Q: The target is a carrier domain-containing protein from Actinomycetes, possibly a single domain of it.

Target sequence: MTPTQARRAEVNDAVKRIVALESRLSLAPHEIPDAEPLNGDLLKVNSLGFLGMLVRLEDELDVTLPDDLFTGRTFHTVADLTGVVLLAVGEQS

Starting minibinder: MKEIIKILEEIYDELFFANVKLHRIRMRNGGNDEDLLEIIEYLEDIEDKLYDLIRELKREEERENQ

The two are predicted to dock like this:
Amino acid sequence: MTPTQARRAEVNDAVKRIVALESRLSLAPHEIPDAEPLNGDLLKVNSLGFLGMLVRLEDELDVTLPDDLFTGRTFHTVADLTGVVLLAVGEQS
Amino acid sequence: MKEIIKILEEIYDELFFANVKLHRIRMRNGGNDEDLLEIIEYLEDIEDKLYDLIRELKREEERENQ
Repeated sequence: MTPTQARRAEVNDAVKRIVALESRLSLAPHEIPDAEPLNGDLLKVNSLGFLGMLVRLEDELDVTLPDDLFTGRTFHTVADLTGVVLLAVGEQS
Repeated sequence: MKEIIKILEEIYDELFFANVKLHRIRMRNGGNDEDLLEIIEYLEDIEDKLYDLIRELKREEERENQ
């Protein structure tokens, strides 16, 4: 596993942990598929819950997610959120 | 019917992230803009109603296919 792949896995694990916390599910983070919709019937994340996830991610990863990541983009899945977070972390290092 | 549901899902997604952005703007401004908070709460109520409508339409589509 390359260092870049290890970094992605680390961020993806943090995303899944925080998603599980905000959805109040009894699922372990690894039980959440990468393709799972954030606002689907399983996770049921609304706009307030998504805000909460962003705040926790910014605090845990010590980054600021730019507002332009929400403009003109659609974030439907866990993998999409992981990708956005990785982009922000790479730009602030 | 499926195309109508797809259009509604696209509208829901746009509203969803607009609400996220509005709340982030409020937080950056110190959270003391009561007019902005009132607008956000109103739009989130619309978001919930749209979500419920989409779910109901999908259930009706499934029943009609039975």

All structures and binding effects here are computed, not measured.

What does His23→Gly + Arg26→Trp do to the binder? His23 rests against target Leu51, while Arg26 has no lasting contact.

A: Predicted affinity is higher, so this candidate becomes the parent. Gly23 only grazes Leu51, and Trp26 makes no stable contact. Elsewhere, binder Asn19 and Glu44 gain hydrogen bonds to target Ser47 and Asn46, and binder Ile40 meets target Leu48. Losing histidine's bulk may let the helices settle closer, though neither change is tested alone.

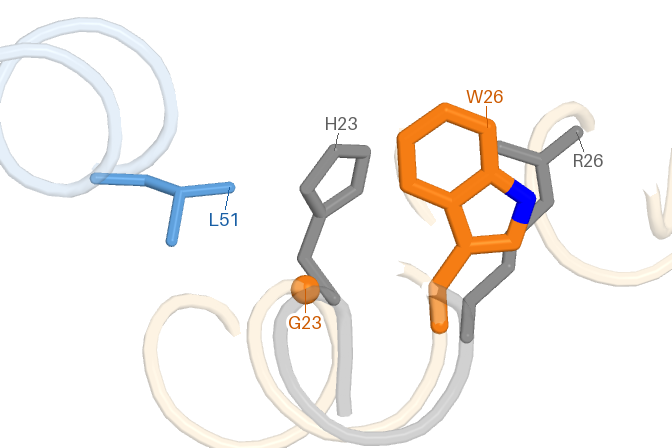
His23→Gly + Arg26→Trp near target Leu51, with old side chains gray, new ones orange and target residues blue. Dashes in these pictures mark polar contacts in a single prediction; the description keeps to bonds found in a majority of the models.

Q: And Glu44→Leu + Glu47→Pro? Glu44 hydrogen-bonds to target Asn46 and touches Leu48; Glu47 bonds to target Ser47's side chain and backbone.

A: The pair is predicted to impair binding. Leu44 lies against target Asn46, Ser47 and Leu48, but Pro47 loses touch, and binder Asn19 loses its bond to Ser47. Missing hydrogen bonds and proline's strain on the second helix are plausible causes.

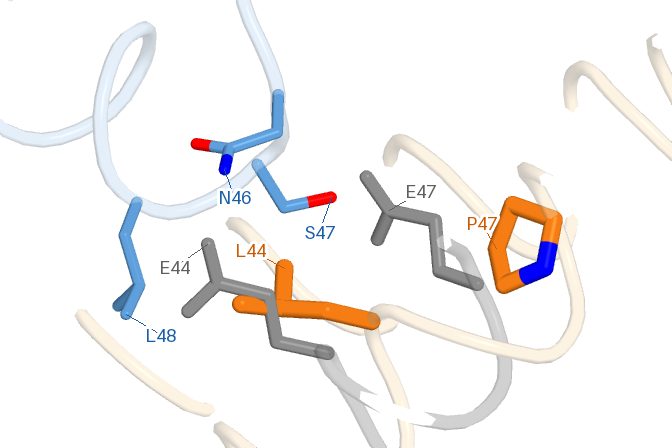
Glu44→Leu + Glu47→Pro beside target Asn46, Ser47 and Leu48.

Q: What about Phe17→Met, where the ring sits against target Phe50 and Phe75?

A: Predicted affinity is higher, making this the new parent. Met17 touches target Phe70 and Phe75, and binder Asp13 reaches target Thr74. A flexible hydrophobic chain may fit this aromatic patch more easily than a rigid ring.

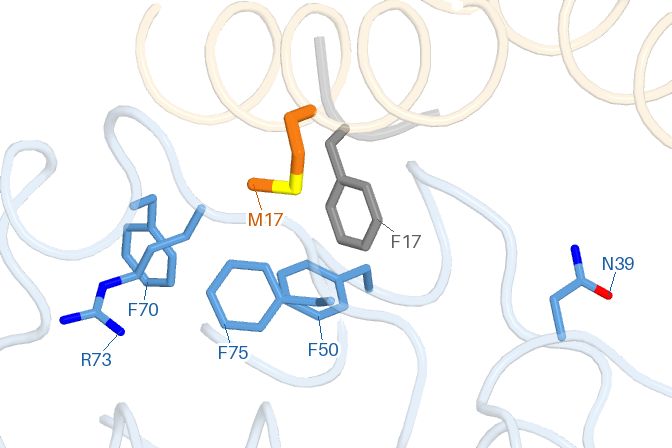
Phe17→Met among target Phe50, Phe70 and Phe75.

Q: How does Glu44→Arg fare? The glutamate bonds to target Asn46 and touches Leu48.

A: It is predicted to impair binding. Arg44 touches Asn46 without the hydrogen bond. Binder Asp13, Asn19 and Ile40 also lose links to target His76, Ser47 and Leu48, respectively, suggesting a less snug fit in this parent.

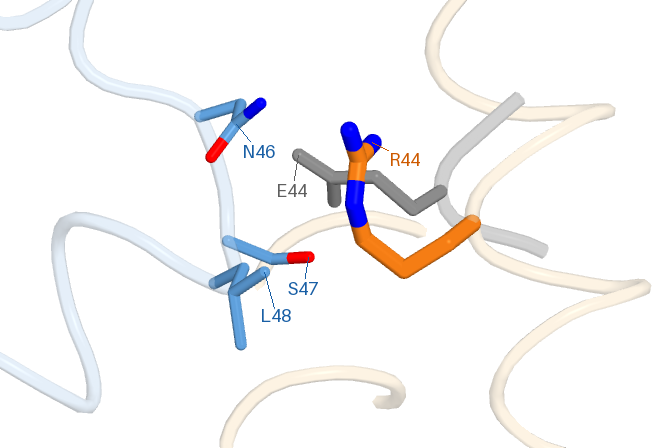
Glu44→Arg beside target Asn46 and Leu48.

Q: Consider Met17→Asp + Arg24→Lys. Met17 touches target Phe70 and Phe75. Arg24 leans on target Leu51, forms salt bridges with Glu58 and Asp67, and hydrogen-bonds to Leu65's backbone.

A: Predicted affinity is much lower. Lys24 keeps all those partners but Glu58, while Asp17 trades the aromatic rings for a bond to target Gly72's backbone. Placing a charge by a hydrophobic patch is probably costly, although lysine may contribute.

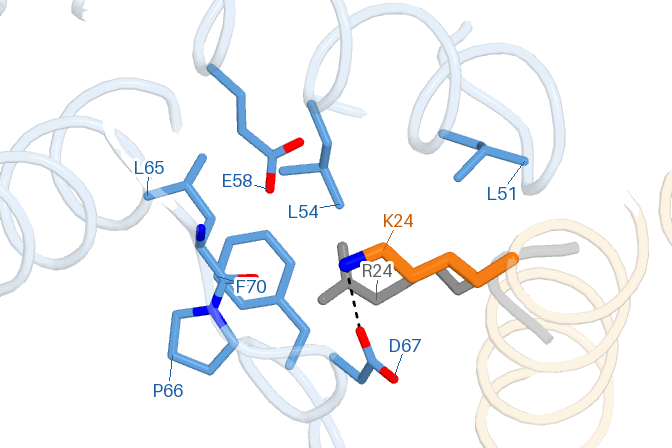
Arg24→Lys near target Glu58, Leu65 and Asp67.

Q: What of Tyr12→Val + Glu44→Arg? Tyr12 hydrogen-bonds to target Asn39, and Glu44 to target Asn46.

A: Together they are predicted to improve binding, and both carry forward in the new parent. Val12 has no persistent contact; Arg44 touches target Asn46 and Leu48. Binder Asp48 gains a bond to Asn46, while binder Met17 and Arg24 lose target Phe70 and Glu58. Since Glu44→Arg alone lowers predicted affinity, Val12 appears to make the difference, perhaps by freeing room for the second helix.

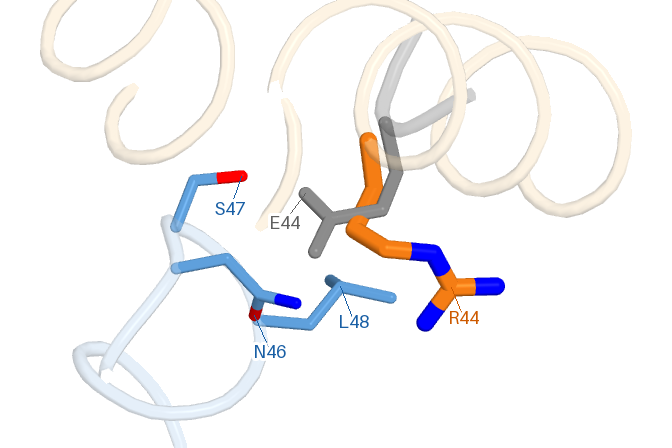
Glu44→Arg next to target Asn46, Ser47 and Leu48.

Q: And Arg44→Leu + Arg55→Gln? Arg44 touches target Asn46 and Leu48. Arg55 bonds to target Asn39 and lies against the similarly charged Lys44.

A: Predicted affinity is far lower. Leu44 keeps both neighbors, but Gln55 holds no contact, and binder Asn19 and Glu47 sit less closely against target Ser47. Arginine's reach to Asn39 may outweigh repulsion from Lys44.

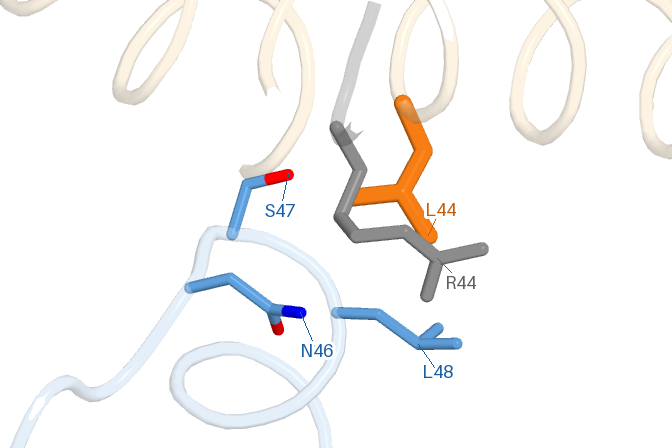
Arg44→Leu beside target Asn46 and Leu48.

Q: What happens with Asn19→Ser + Arg24→Glu? Asn19 bonds to target Ser47; Arg24 engages target Leu51, Leu65 and Asp67.

A: This is predicted to impair binding severely, and no reliable binding arrangement emerges. Glutamate would likely repel Asp67, and serine may be too short to reach Ser47.

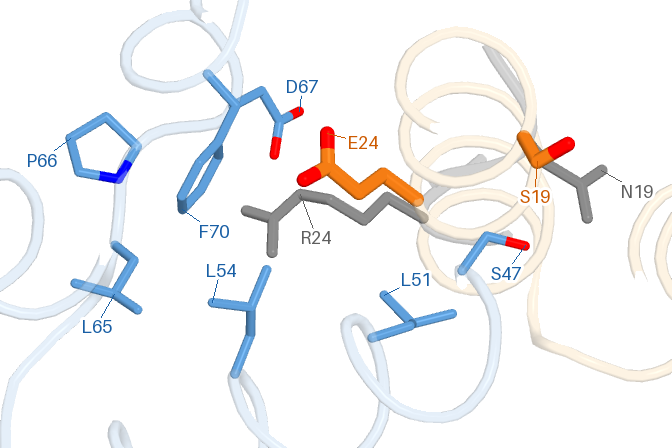
Asn19→Ser + Arg24→Glu with target Ser47, Leu65 and Asp67.

Q: How about Arg24→Phe + Arg55→Gln, at the arginines bonded to target Asp67 and Asn39, respectively?

A: Predicted affinity is much lower. Phe24 nestles against target Leu51, Leu54 and Phe70, while Gln55 just brushes target Asp41. Added hydrophobic contact apparently cannot repay the polar bonds lost at both sites.

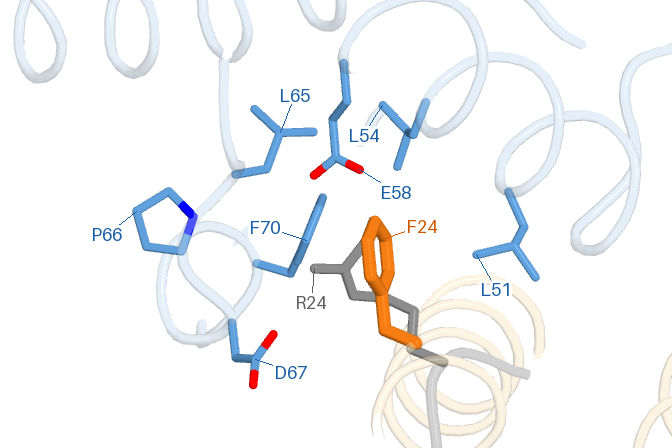
Arg24→Phe among target Leu51, Leu54, Asp67 and Phe70.

Q: And Val20→Lys + Arg55→Asn? Val20 sits against target Ser47, Phe50 and Leu51, and Arg55 against target Asn39 and Lys44.

A: The changes are predicted to impair binding greatly. The binder cannot be placed with confidence, so new contacts are unknown. Lysine would push a long, charged chain into a largely hydrophobic spot, and asparagine may fall short of Asn39.

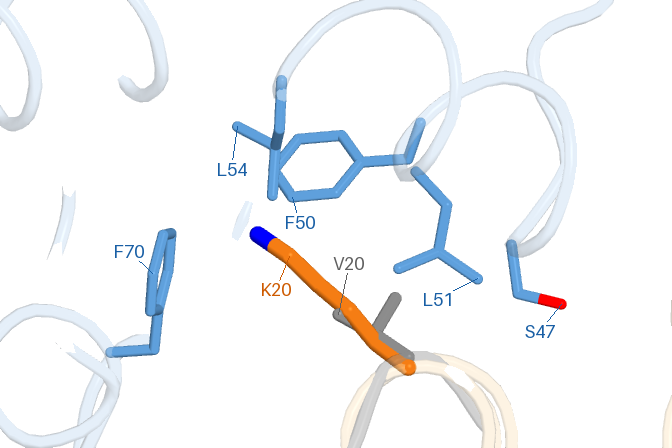
Val20→Lys laid onto the parent's pose, near target Ser47, Phe50 and Leu51.

Q: What does Arg55→Tyr do alone, given arginine's contacts with target Asn39 and Lys44?

A: Predicted affinity is lower. Tyr55 loses both and only skims target Asp41. This single change suggests that arginine's long, hydrogen-bonding side chain is useful despite the neighboring positive charge.

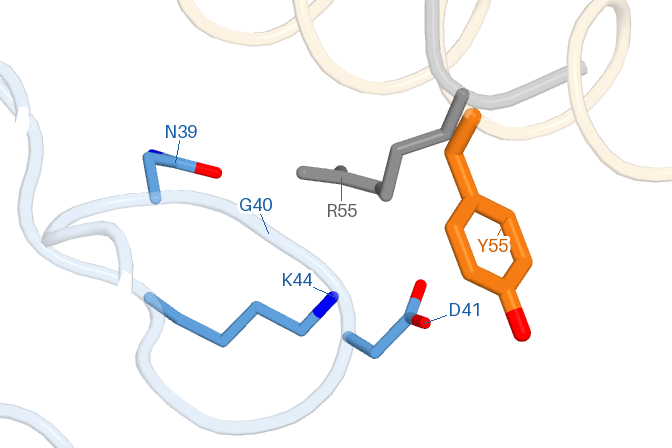
Arg55→Tyr near target Asn39, Asp41 and Lys44.

Q: Take Met17→Trp + Arg24→Tyr. Met17 touches target Phe75, and Arg24 bonds to target Leu65 and Asp67.

A: Predicted affinity is far lower. Trp17 contacts target Phe50, Phe70 and Phe75; Tyr24 contacts target Leu51, Leu54, Asp67 and Phe70. The rings touch more surface, but the salt bridge and backbone bond vanish, and these probably matter more.

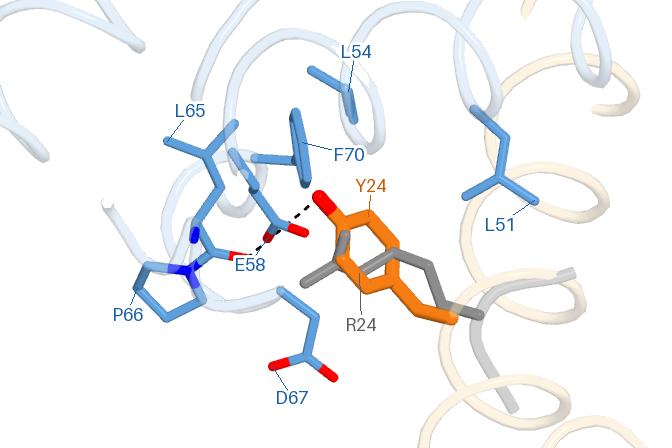
Arg24→Tyr near target Leu51, Leu54, Asp67 and Phe70.

Q: What about Asp13→Gln + Phe16→Tyr? Asp13 bonds to target His76, and Phe16 covers target Asn46, Ser47 and Phe50.

A: This candidate is predicted to impair binding. Gln13 lies along target Thr74, Phe75 and His76 without the bond. Tyr16 adds backbone hydrogen bonds to target Val45 and Asn46, but binder Asp48 loses its own to Asn46. The hydroxyl may displace an existing partner.

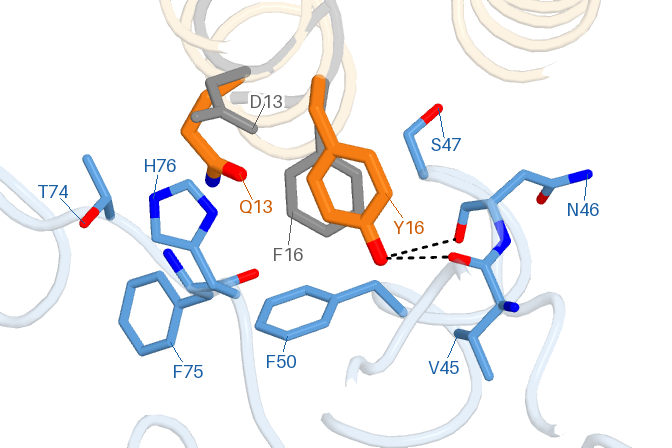
Asp13→Gln + Phe16→Tyr near target Val45, Asn46, Phe50 and His76.

Q: And Arg24→Met + Glu47→Leu? Arg24 bonds to target Leu65 and Asp67, Glu47 to target Ser47.

A: Predicted affinity is much lower, with no dependable model of the complex. Neither hydrophobic replacement can reproduce those bonds, so both helices presumably lose an anchor.

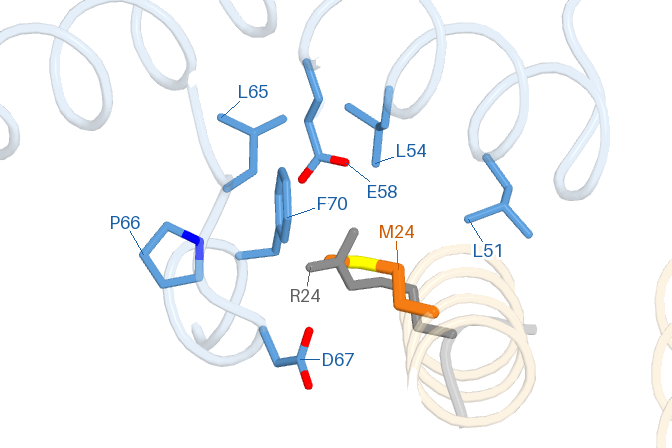
Arg24→Met near target Leu51, Leu65 and Asp67.

Q: How does Asp13→Arg + Met17→Phe fare? These positions contact target His76 and Phe75, respectively.

A: It is predicted to impair binding sharply. Arg13 gives up His76 and grazes target Arg73, while Phe17 touches target Phe70 and Phe75. The lost bond and like-charge repulsion may add to the cost of undoing the earlier methionine change.

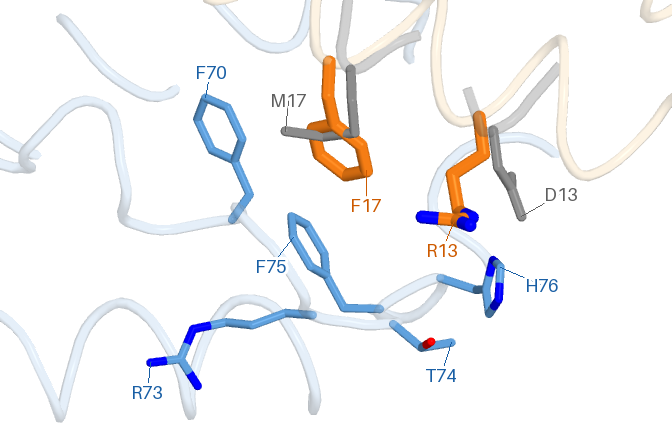
Asp13→Arg + Met17→Phe near target Phe70, Arg73, Phe75 and His76.

Q: What of Asp13→Ile + Arg24→Leu, where Asp13 bonds to target His76 and Arg24 to target Leu65 and Asp67?

A: Predicted affinity is lower. Ile13 hardly reaches target Thr74 and Phe75, and Leu24 retains only target Leu51. Both shed polar bonds with little in return, which likely explains the decline.

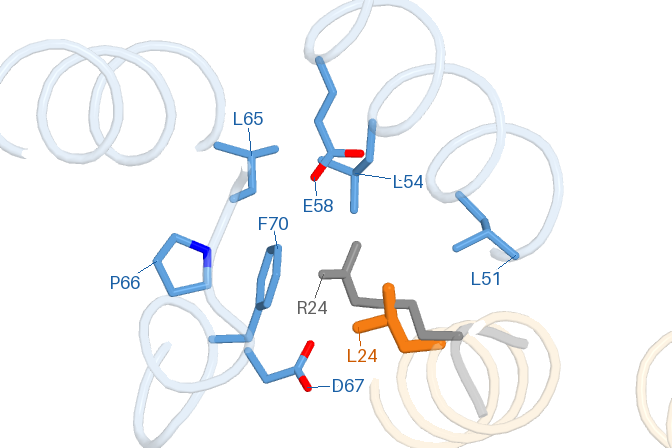
Arg24→Leu near target Leu51, Leu65 and Asp67.

Q: And Arg24→Val + Tyr51→His? Arg24 engages target Leu51, Leu65 and Asp67; Tyr51 rests on target Asn39 and Asn46.

A: The combination is predicted to impair binding. Val24 touches only target Phe70, and His51 only Asn39. Both smaller side chains seem unable to span the original partners.

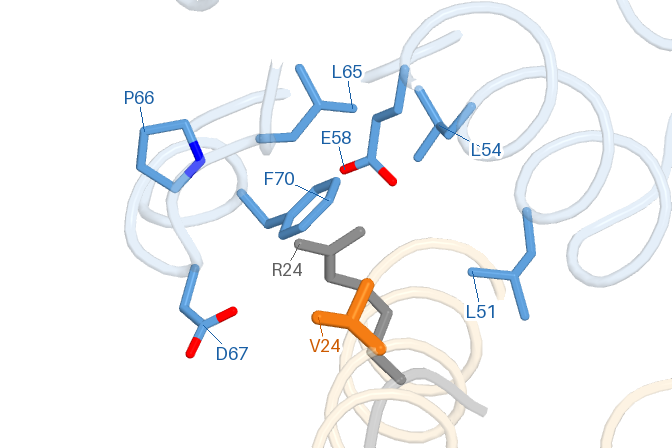
Arg24→Val near target Leu51, Asp67 and Phe70.

Q: What follows from Met17→Arg + Glu41→Val? Met17 touches target Phe75, whereas Glu41 scarcely meets target Leu48.

A: Predicted affinity is far lower, and the binder's placement is uncertain. As with aspartate, a charge at position 17 probably suits the aromatic patch poorly, though Val41's share is unknown.

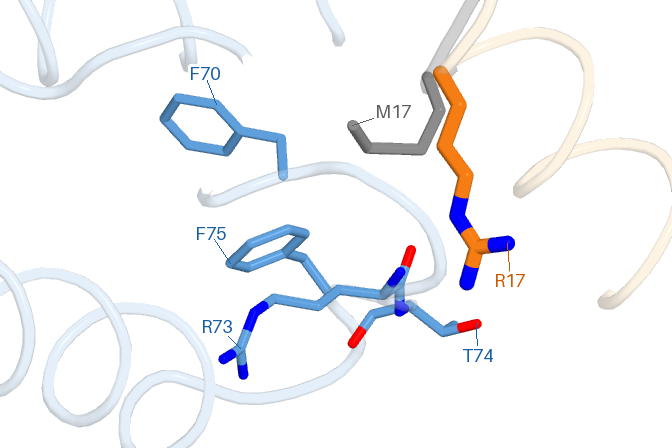
Met17→Arg laid onto the parent's pose, near target Phe70, Arg73 and Phe75.

Q: And Arg24→Leu + Tyr51→Ile? Arg24 bonds to target Leu65 and Asp67, and Tyr51 spans target Asn39 and Asn46.

A: They are predicted to impair binding heavily. Leu24 touches target Leu51 and Phe70 without polar bonds, and Ile51 keeps only Asn39. The drop exceeds that of the other Leu24 candidate, hinting that tyrosine's broad ring matters too.

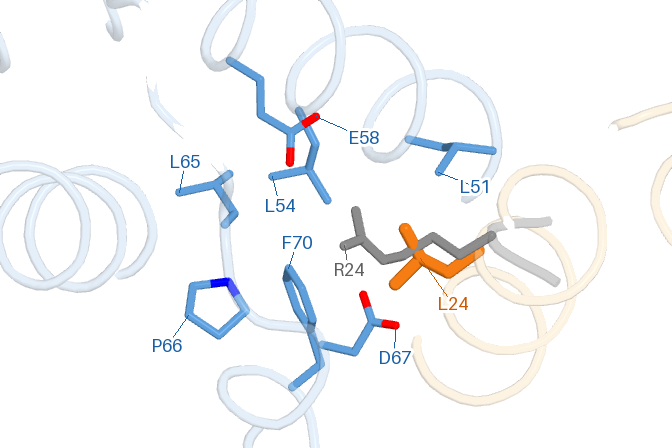
Arg24→Leu among target Leu51, Leu65, Asp67 and Phe70.

Q: Which design is best overall?

A: The parent carrying Tyr12→Val + Phe17→Met + His23→Gly + Arg26→Trp + Glu44→Arg. Its predicted affinity is much higher than the starting design's, and its interface is modelled with confidence.

Final sequence: MKEIIKILEEIVDELFMANVKLGRIWMRNGGNDEDLLEIIEYLRDIEDKLYDLIRELKREEERENQ

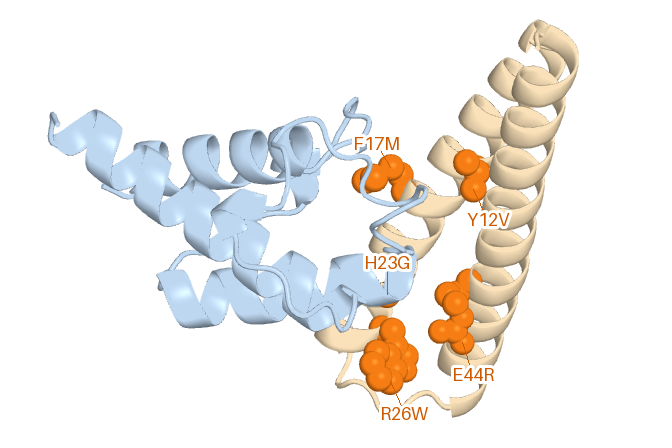
The final complex, with the target pale blue, the binder pale orange and side chains that differ from the start as orange spheres.

Q: What does this target want from a binder?

A: The predictions favor a hydrophobic center with polar anchors around it. On the binder's first helix, Phe16 and Val20 cover target Phe50, Val20 also meets target Leu51, and flexible Met17 touches target Phe75. Binder Arg24 ties down target Asp67 and the Leu65 backbone, with binder Arg28 also pairing with Asp67. Binder Asp13 and Asn19 supply hydrogen bonds to target His76 and Ser47.

On the second helix, the predictions favor Glu47 and Asp48 bonding to target Ser47 and Asn46, with broad Tyr51 and long Arg55 reaching target Asn39. Small residues at binder positions 12 and 23 appear helpful, and Arg44 is favored only alongside Val12.

They argue against charges at binder positions 17 and 20, proline at 47, and trading polar anchors for hydrophobic bulk. Every candidate replacing Arg24 or Arg55 has lower predicted affinity, although most carry a second change, which leaves individual contributions uncertain.